# Fitting an antibody to the helix, strands and glycine-rich loop of LSm5

The site on the U6 snRNA-associated Sm-like protein LSm5 poses a mixed chemical problem. A short helix and several strands present greasy side chains beside charged ones, while a glycine-rich loop offers mostly bare backbone. An antibody Fv has to cover the nonpolar surface without stranding polar groups away from water.

Target sequence: MASQILPLELVDKCVGSKIWVVMKGEKEFSGTLVGFDDYVNMVLEDVTEYDGSGEQVKLKKILLNGNNICMLIPGGFGEEGS

Starting Fv: VH: QVQLVQSGAEVKKPGSSVKVSCKASGYTFTDHVINWVRQAPGQGLEWMGWIIPSNGFAYYNPKFKGRVTITADKSTSTAYMELSSLRSEDTAVYYCARQNRLTLLGYWGQGTTVTVSS VL: DIVMTQSPDSLAVSLGERATINCRSSQSFNDDNGRTLLEWYQQKPGQPPKLLIYKVSNRASGVPDRFSGSGSGTDFTLTISSLQAEDVAVYYCFHVYNFFRTFGGGTKVEIK

Here is the predicted structure of the unmutated complex.
Amino acid sequence: MASQILPLELVDKCVGSKIWVVMKGEKEFSGTLVGFDDYVNMVLEDVTEYDGSGEQVKLKKILLNGNNICMLIPGGFGEEGS
Amino acid sequence: QVQLVQSGAEVKKPGSSVKVSCKASGYTFTDHVINWVRQAPGQGLEWMGWIIPSNGFAYYNPKFKGRVTITADKSTSTAYMELSSLRSEDTAVYYCARQNRLTLLGYWGQGTTVTVSS
Amino acid sequence: DIVMTQSPDSLAVSLGERATINCRSSQSFNDDNGRTLLEWYQQKPGQPPKLLIYKVSNRASGVPDRFSGSGSGTDFTLTISSLQAEDVAVYYCFHVYNFFRTFGGGTKVEIK
Repeated sequence: MASQILPLELVDKCVGSKIWVVMKGEKEFSGTLVGFDDYVNMVLEDVTEYDGSGEQVKLKKILLNGNNICMLIPGGFGEEGS
Repeated sequence: QVQLVQSGAEVKKPGSSVKVSCKASGYTFTDHVINWVRQAPGQGLEWMGWIIPSNGFAYYNPKFKGRVTITADKSTSTAYMELSSLRSEDTAVYYCARQNRLTLLGYWGQGTTVTVSS
Repeated sequence: DIVMTQSPDSLAVSLGERATINCRSSQSFNDDNGRTLLEWYQQKPGQPPKLLIYKVSNRASGVPDRFSGSGSGTDFTLTISSLQAEDVAVYYCFHVYNFFRTFGGGTKVEIK
């Protein structure tokens, strides 16, 4: 069984870099991890959001609720050829 | 165009080390994780690890017992994989691969053949 | 650790017939099947792998409609609805969970 708990020390290694956040709903985000708290609430900036339809929305800065995060993947999924 | 160009074939003796390079172009190198994957002759694909190029943090498949070191040089947009204490079973083609949009291994290098023989 | 087991190891199918390849995970991905990062790759001799399917069922750009993916929980399937000569290859499933990544063992597809 894979760990269902994200070790905070591994999340800390992603601060300042692009990450891919998969939410429990259909939304996914790619952005620079600015910071997070002990509950894995996190702030991203320079964000691309996918809403399950494949459409992208650009956002400057967002706050994600840790309770709604399904998976955190190091590395972003920005525009191809950017 | 996104491109990953790897270093050339290597022939190595058991107990030595090999360092394979993967030069990236056509995108912002620090925005995407680079994975390393190998394939022994007639065998399946095996994930070795990945690196965050912006800060140099690498995460490894524990199978390699600390024999693999993955690094990145931001100034040359180049990732490296070094495998030490080589054994004959390390004979394989070694690939680097980058995330594509919504996928983990969308762009692949051409592969680097490493042959370990006495 | 999650182990991905593919079956069969090899498969011979007549041209124009259906090929079905299975990939099974050692752990269930319970009720959130739509969030499974499971991919399928095609590899021909002497070439790097090529992405076919991402997120269980989405075809990558340029992949013919005869390729489809499905599955949930522990069981995932790649289907080639009408096998063509150019589809002779080894097919791999690939699973991602947070920091860890795992390939299946591969399935060789041949013309019968």

None of these binders has been made or assayed, so every structure and outcome is computed. Numbering runs sequentially along each chain, without an antibody scheme. Binder residues are labelled heavy or light, and all others belong to the target.

## Design 1: heavy L102W + light L37G

The predicted affinity conferred by heavy L102W + light L37G roughly equals that of the starting design, which stays in place. In CDR-H3, heavy Leu102 rests against Tyr50, and tryptophan extends that contact to Trp20 and Glu28. In CDR-L1, removing the side chain of light Leu37 gives up Met71 and Ile73. Hydrogen bonds to Gly76 also go, so gains and losses may cancel.

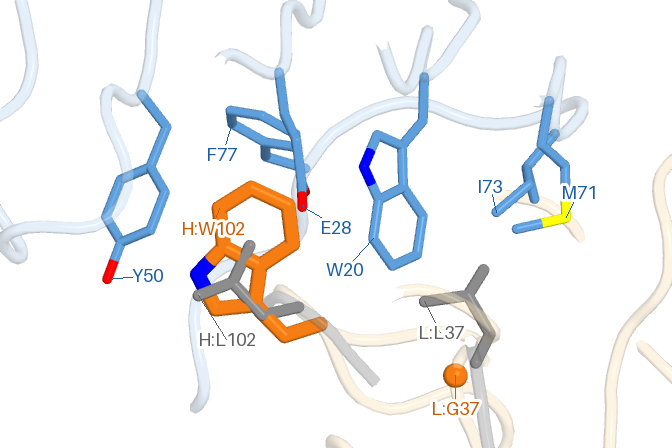
Heavy L102W and light L37G near target Trp20, Glu28, Tyr50, Met71 and Ile73, with old side chains gray, new ones orange and target residues blue. Each close-up shows one of several predicted models, with close polar atoms joined by dashes; some don't hold up in repeat predictions, and the text doesn't count them.

## Design 2: heavy L102Y + light F99M

With heavy L102Y + light F99M introduced, predicted affinity falls. The complex cannot be modelled reliably, so the new contacts are unknown. Light Phe99, in CDR-L3, lies against Leu6, Leu10 and Pro74. Flexible methionine may fill that patch less well than a ring, though the tyrosine could also be responsible.

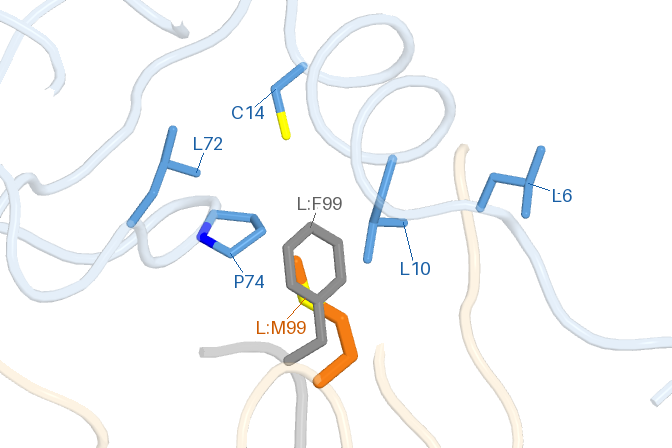
Light F99M with target Leu6, Leu10, Cys14, Leu72 and Pro74.

## Design 3: heavy L102P

My guess from the prediction is that heavy L102P strengthens binding, and it becomes the best design so far. The proline leaves Tyr50 and only grazes Trp20, but other residues engage: heavy Gln99 hydrogen-bonds to the Pro74 backbone, heavy Arg101 meets Trp20, and heavy His32 settles against Gly76. Despite some lost CDR-L3 contacts, proline probably helps by restraining CDR-H3 in a useful shape.

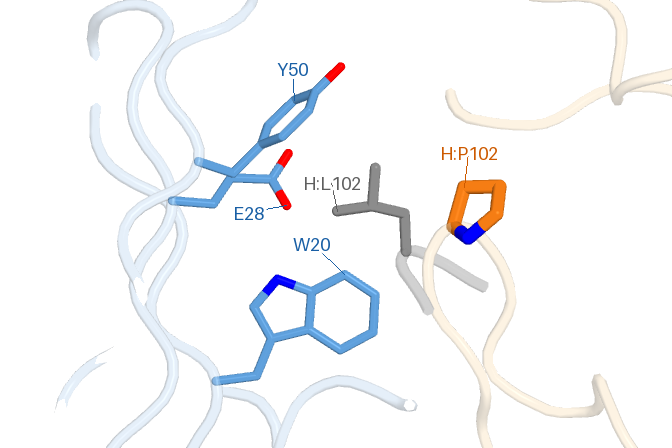
Heavy L102P with target Trp20, Glu28 and Tyr50.

## Design 4: heavy R101M

Bottom line on heavy R101M: predicted binding is essentially unaffected, and the arginine is kept. Heavy Arg101 lies against Trp20, Tyr50 and Phe77, hydrogen-bonds to Tyr50 and forms a salt bridge with Glu28. Methionine retains only Phe77, while CDR-L3 gains contact with Met71 and Leu72. Either that compensates, or the arginine's polar interactions barely repay the cost of shedding water.

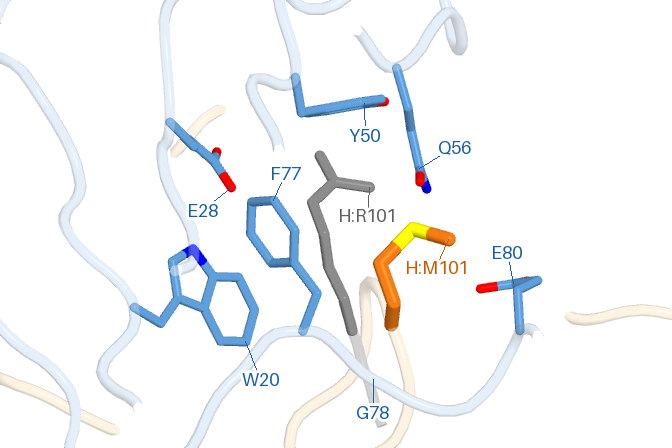
Heavy R101M with target Trp20, Glu28, Tyr50 and Phe77.

## Design 5: heavy Y59W + N100Y

Heavy Y59W + N100Y renders the binder much less potent in the prediction. In CDR-H2, tryptophan at heavy 59 touches Leu10 as tyrosine does, but nearby heavy Phe57 loses that helix residue. Tyrosine at heavy 100 presses on Gly78, which asparagine only brushes. Either larger ring may crowd its surroundings, though these modest changes hardly explain so large a drop.

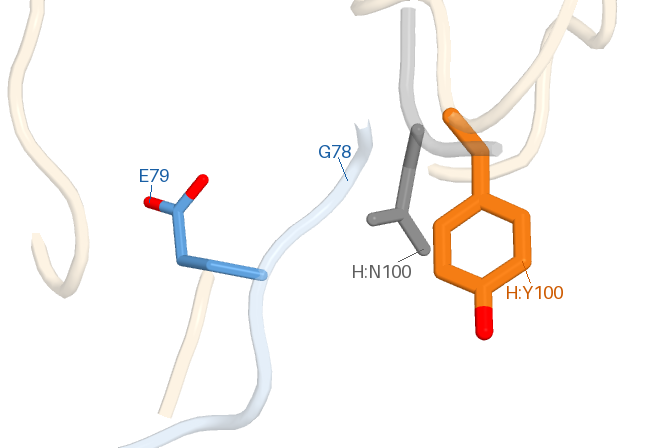
Heavy N100Y with target Gly78 and Glu79.

## Design 6: heavy V33K + N100H

The predicted affinity conferred by heavy V33K + N100H trails that of the best design so far by a wide margin, and no dependable pose emerges. Heavy Val33, in CDR-H1, sits against Pro74, where a long, charged lysine would plausibly be cramped and poorly solvated. The histidine beside Gly78 may share the blame.

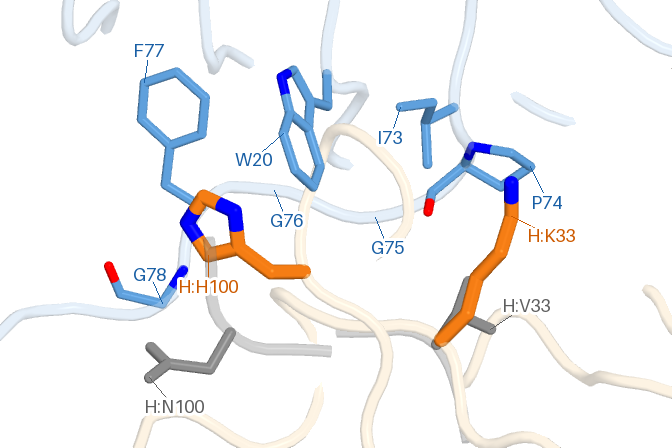
Heavy V33K and N100H laid onto the earlier design's pose, with target Trp20 and the stretch from Ile73 to Gly78.

## Design 7: heavy Q99K + light D31M

With heavy Q99K + light D31M introduced, predicted affinity falls steeply. Heavy Gln99 hydrogen-bonds to the backbone of Pro74, Gly75 and Gly76. Lysine keeps only the Gly76 bond, and the binder shifts on the target. An amide can both donate and accept hydrogen bonds, whereas lysine's amine only donates. Light 31 makes no lasting contact before or after, so I suspect the lysine, without proof.

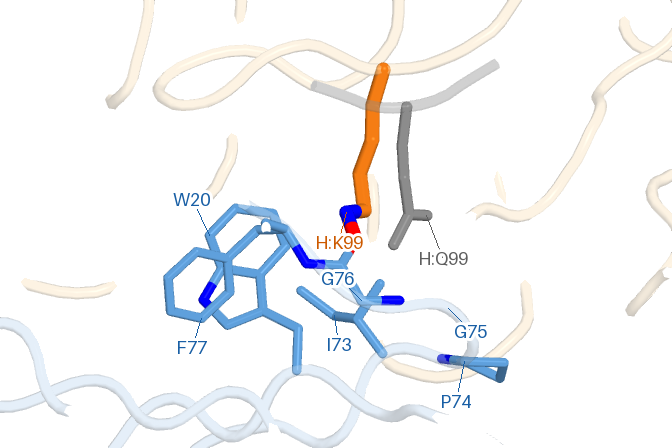
Heavy Q99K with target Trp20 and the stretch from Ile73 to Phe77.

## Design 8: heavy H32Y + G106L

I expect heavy H32Y + G106L to strengthen binding, and both mutations carry forward. In CDR-H1, tyrosine keeps the histidine's contact with Phe77 and trades a backbone hydrogen bond at Gly76 for one at Gly78. Heavy Asp31 gains Phe77 and light Leu37 gains Trp20, while other bonds to Gly76 lapse. Heavy 106 stays clear of the target but could support CDR-H3, so the credit cannot be assigned.

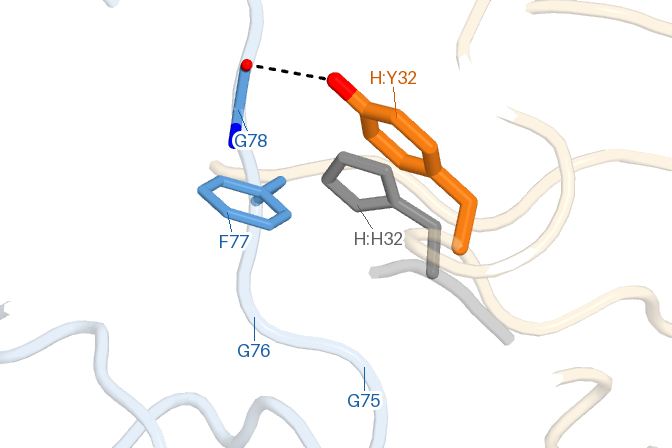
Heavy H32Y with target Gly75, Gly76, Phe77 and Gly78.

## Design 9: heavy L104E + light N98Y

Bottom line on heavy L104E + light N98Y: far poorer predicted binding, with no trustworthy pose. Heavy Leu104 touches Trp20, an unwelcoming neighbour for a carboxylate. Light Asn98 fits against Leu6 and Met71 and hydrogen-bonds to the Leu72 backbone, an arrangement that bulky tyrosine is unlikely to reproduce. Either change could account for the drop.

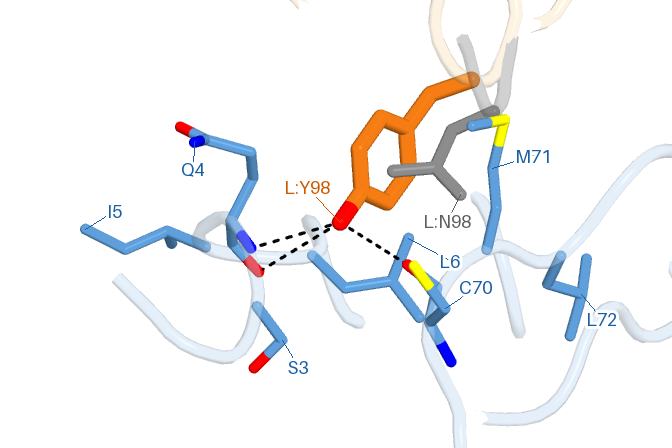
Light N98Y with target Ser3 to Leu6 and Cys70 to Leu72.

## Design 10: heavy I52V + R98N

Heavy I52V + R98N is predicted to render the binder far less potent. Shortening heavy Ile52 in CDR-H2 reduces its packing against Pro74 to a graze. Heavy Arg98 only skims Glu79, and asparagine loses even that. Heavy Gln99 also lets go of Gly75. Since the arginine sits at the base of CDR-H3, a disturbed loop may matter as much as the missing methyl group.

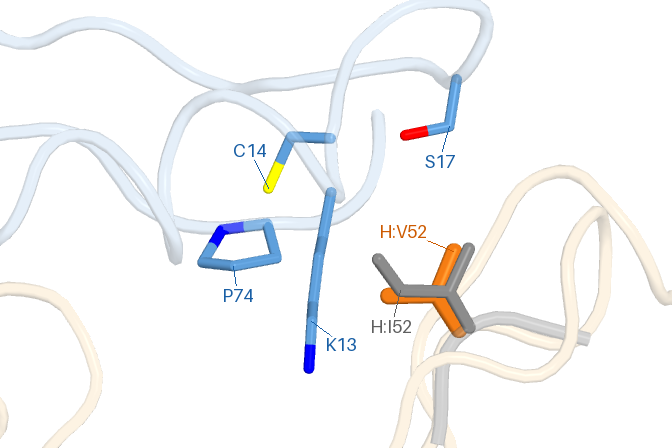
Heavy I52V with target Lys13, Cys14, Ser17 and Pro74.

## Design 11: heavy Y107H + light R101Y

The predicted affinity conferred by heavy Y107H + light R101Y exceeds that of the best design so far, and both are retained. The contacts do not explain why. Histidine at the end of CDR-H3 drops the tyrosine's hydrogen bond to Glu79, and light 101, in CDR-L3, only brushes Ile73 and Pro74 with either side chain. Removing a charge beside those nonpolar residues might help, but it is not tested alone.

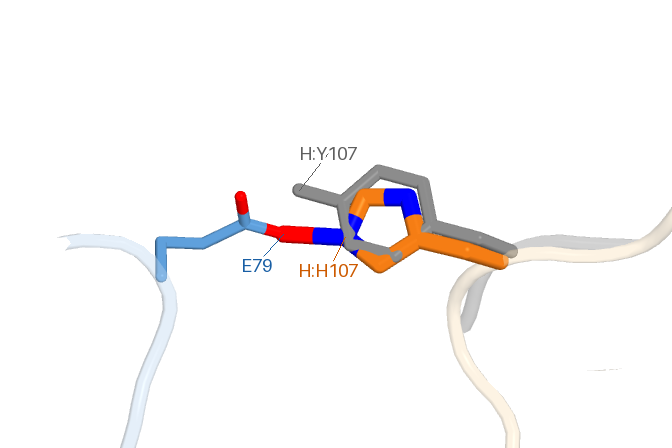
Heavy Y107H with target Glu79.

## Design 12: light R35P + N98V

With light R35P + N98V introduced, modelled affinity falls sharply. Light Arg35, in CDR-L1, lies along Val22 and Cys70, hydrogen-bonds to the Met23 and Gly25 backbone, and pairs with Glu28. Proline keeps only Val22. Valine at light 98 loses Leu6, Met71 and the Leu72 hydrogen bond. Both mutations remove a polar anchor, which probably explains the result.

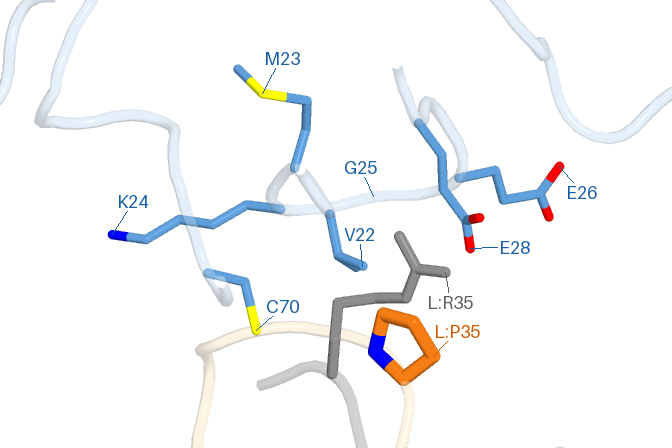
Light R35P with target Val22 to Glu26, Glu28 and Cys70.

## Design 13: heavy R101Y + light F99R

My guess from the model is that heavy R101Y + light F99R greatly weakens binding. The tyrosine keeps Trp20 and Tyr50, adds Phe77 and hydrogen-bonds to Glu28. By now, however, light Phe99 nestles among Leu6, Leu10, Val11, Cys14, Leu72 and Pro74. Arginine abandons them all, just grazing Pro7, and the pose moves. A charge facing this hydrophobic pocket is the likelier cause.

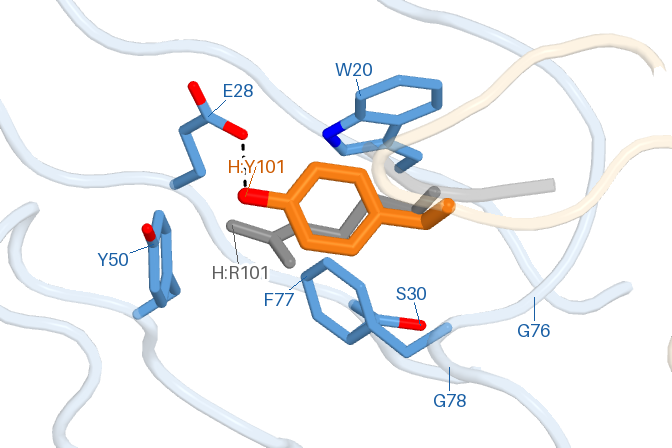
Heavy R101Y with target Trp20, Glu28, Tyr50 and Phe77.

## Design 14: heavy R101L + light F29I

Bottom line on heavy R101L + light F29I: much poorer predicted binding. Leucine gives up Tyr50 and Glu28 for Ile73 and the glycine-rich loop. Light Phe29 scarcely reaches Ser3, and isoleucine makes no lasting contact, yet light Arg35 slips off Val22 and Cys70. Since methionine is tolerated at heavy 101, the lost salt bridge is an insufficient explanation; light Phe29 may brace CDR-L1.

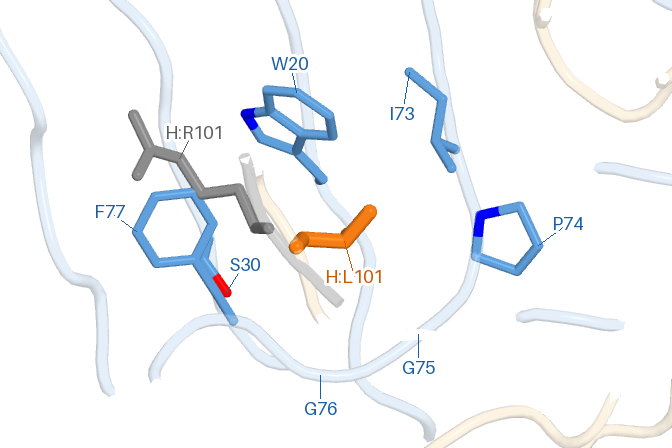
Heavy R101L with target Trp20 and the stretch from Ile73 to Phe77.

## Design 15: heavy F57L + light F99S

Heavy F57L + light F99S renders the binder far less potent in the calculation, which yields no reliable complex. Both mutations remove a ring from the target helix: heavy Phe57 covers Leu10 and Lys13, and light Phe99 fills the adjoining pocket. Small, polar serine would presumably leave that pocket largely empty, though its effect cannot be separated from the leucine's.

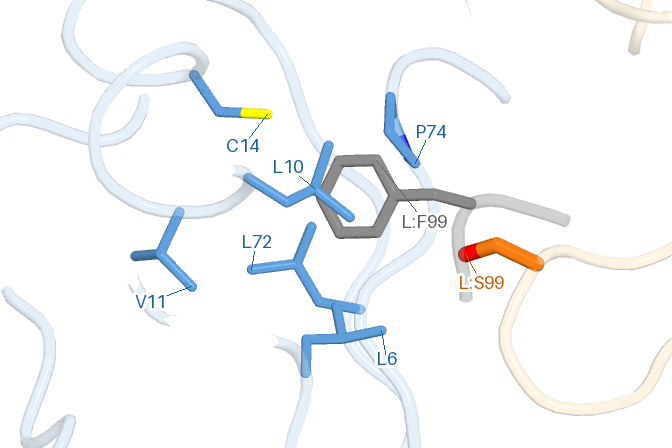
Light F99S with target Leu6, Leu10, Val11, Cys14, Leu72 and Pro74.

## Design 16: light L37N

The predicted affinity conferred by light L37N trails that of the best design so far. Asparagine keeps Trp20 but loses Met71 and Ile73, and light Arg35 leaves Val22 and Cys70. An amide probably suits this greasy strand surface poorly. Glycine here causes no net loss in design 1, but it brings no polar side chain and comes with a heavy-chain tryptophan that may compensate.

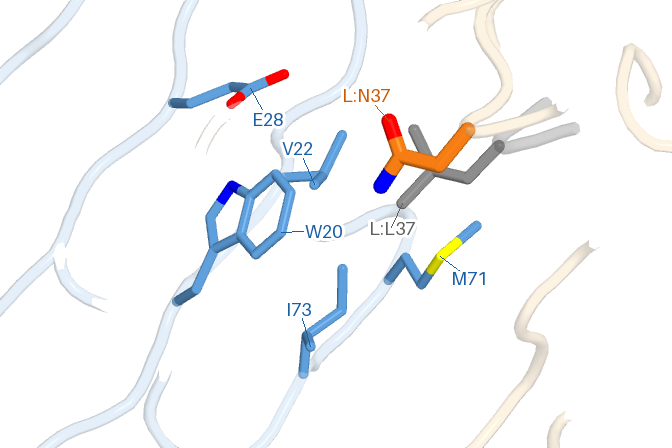
Light L37N with target Trp20, Val22, Glu28, Met71 and Ile73.

## What LSm5 wants from a binder

The best overall is design 11, carrying heavy H32Y + L102P + G106L + Y107H and light R101Y. It is predicted to bind far better than the starting Fv, with a confidently modelled interface.

Final Fv: VH: QVQLVQSGAEVKKPGSSVKVSCKASGYTFTDYVINWVRQAPGQGLEWMGWIIPSNGFAYYNPKFKGRVTITADKSTSTAYMELSSLRSEDTAVYYCARQNRPTLLLHWGQGTTVTVSS VL: DIVMTQSPDSLAVSLGERATINCRSSQSFNDDNGRTLLEWYQQKPGQPPKLLIYKVSNRASGVPDRFSGSGSGTDFTLTISSLQAEDVAVYYCFHVYNFFYTFGGGTKVEIK

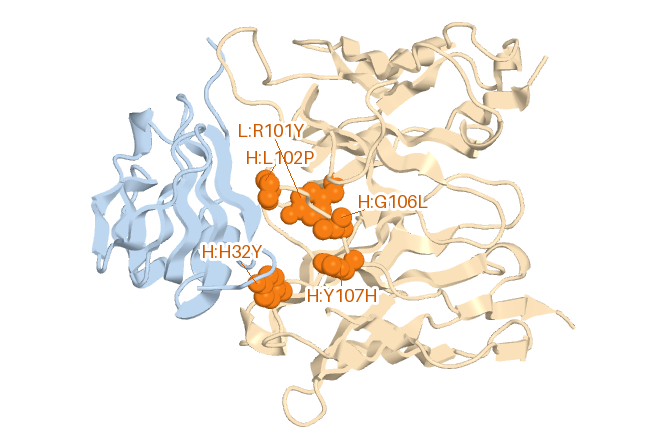
The final complex, with the target pale blue, the binder pale orange and side chains that differ from the start as orange spheres.

The predictions favor nonpolar cover for the helix and Pro74: phenylalanine at light 99 and heavy 57, backed by heavy Val33, Trp50, Ile52 and Tyr59. Over Trp20, Met71 and Ile73, they prefer leucine to asparagine at light 37. They favor polar side chains where the target exposes backbone, namely heavy Gln99, light Asn98 and light Arg35, the last joining light Lys55 at Glu28. Proline suits heavy 102, an aromatic ring at heavy 32 covers Phe77, and heavy 101 accepts methionine about as well as arginine.

They argue against charges facing the nonpolar patches, smaller side chains against the helix, and loss of the backbone anchors. Residues at the loop bases also deserve care, even when they hardly touch the target. Most of these preferences rest on paired mutations; only those at heavy 101, heavy 102 and light 37 have the support of a single change.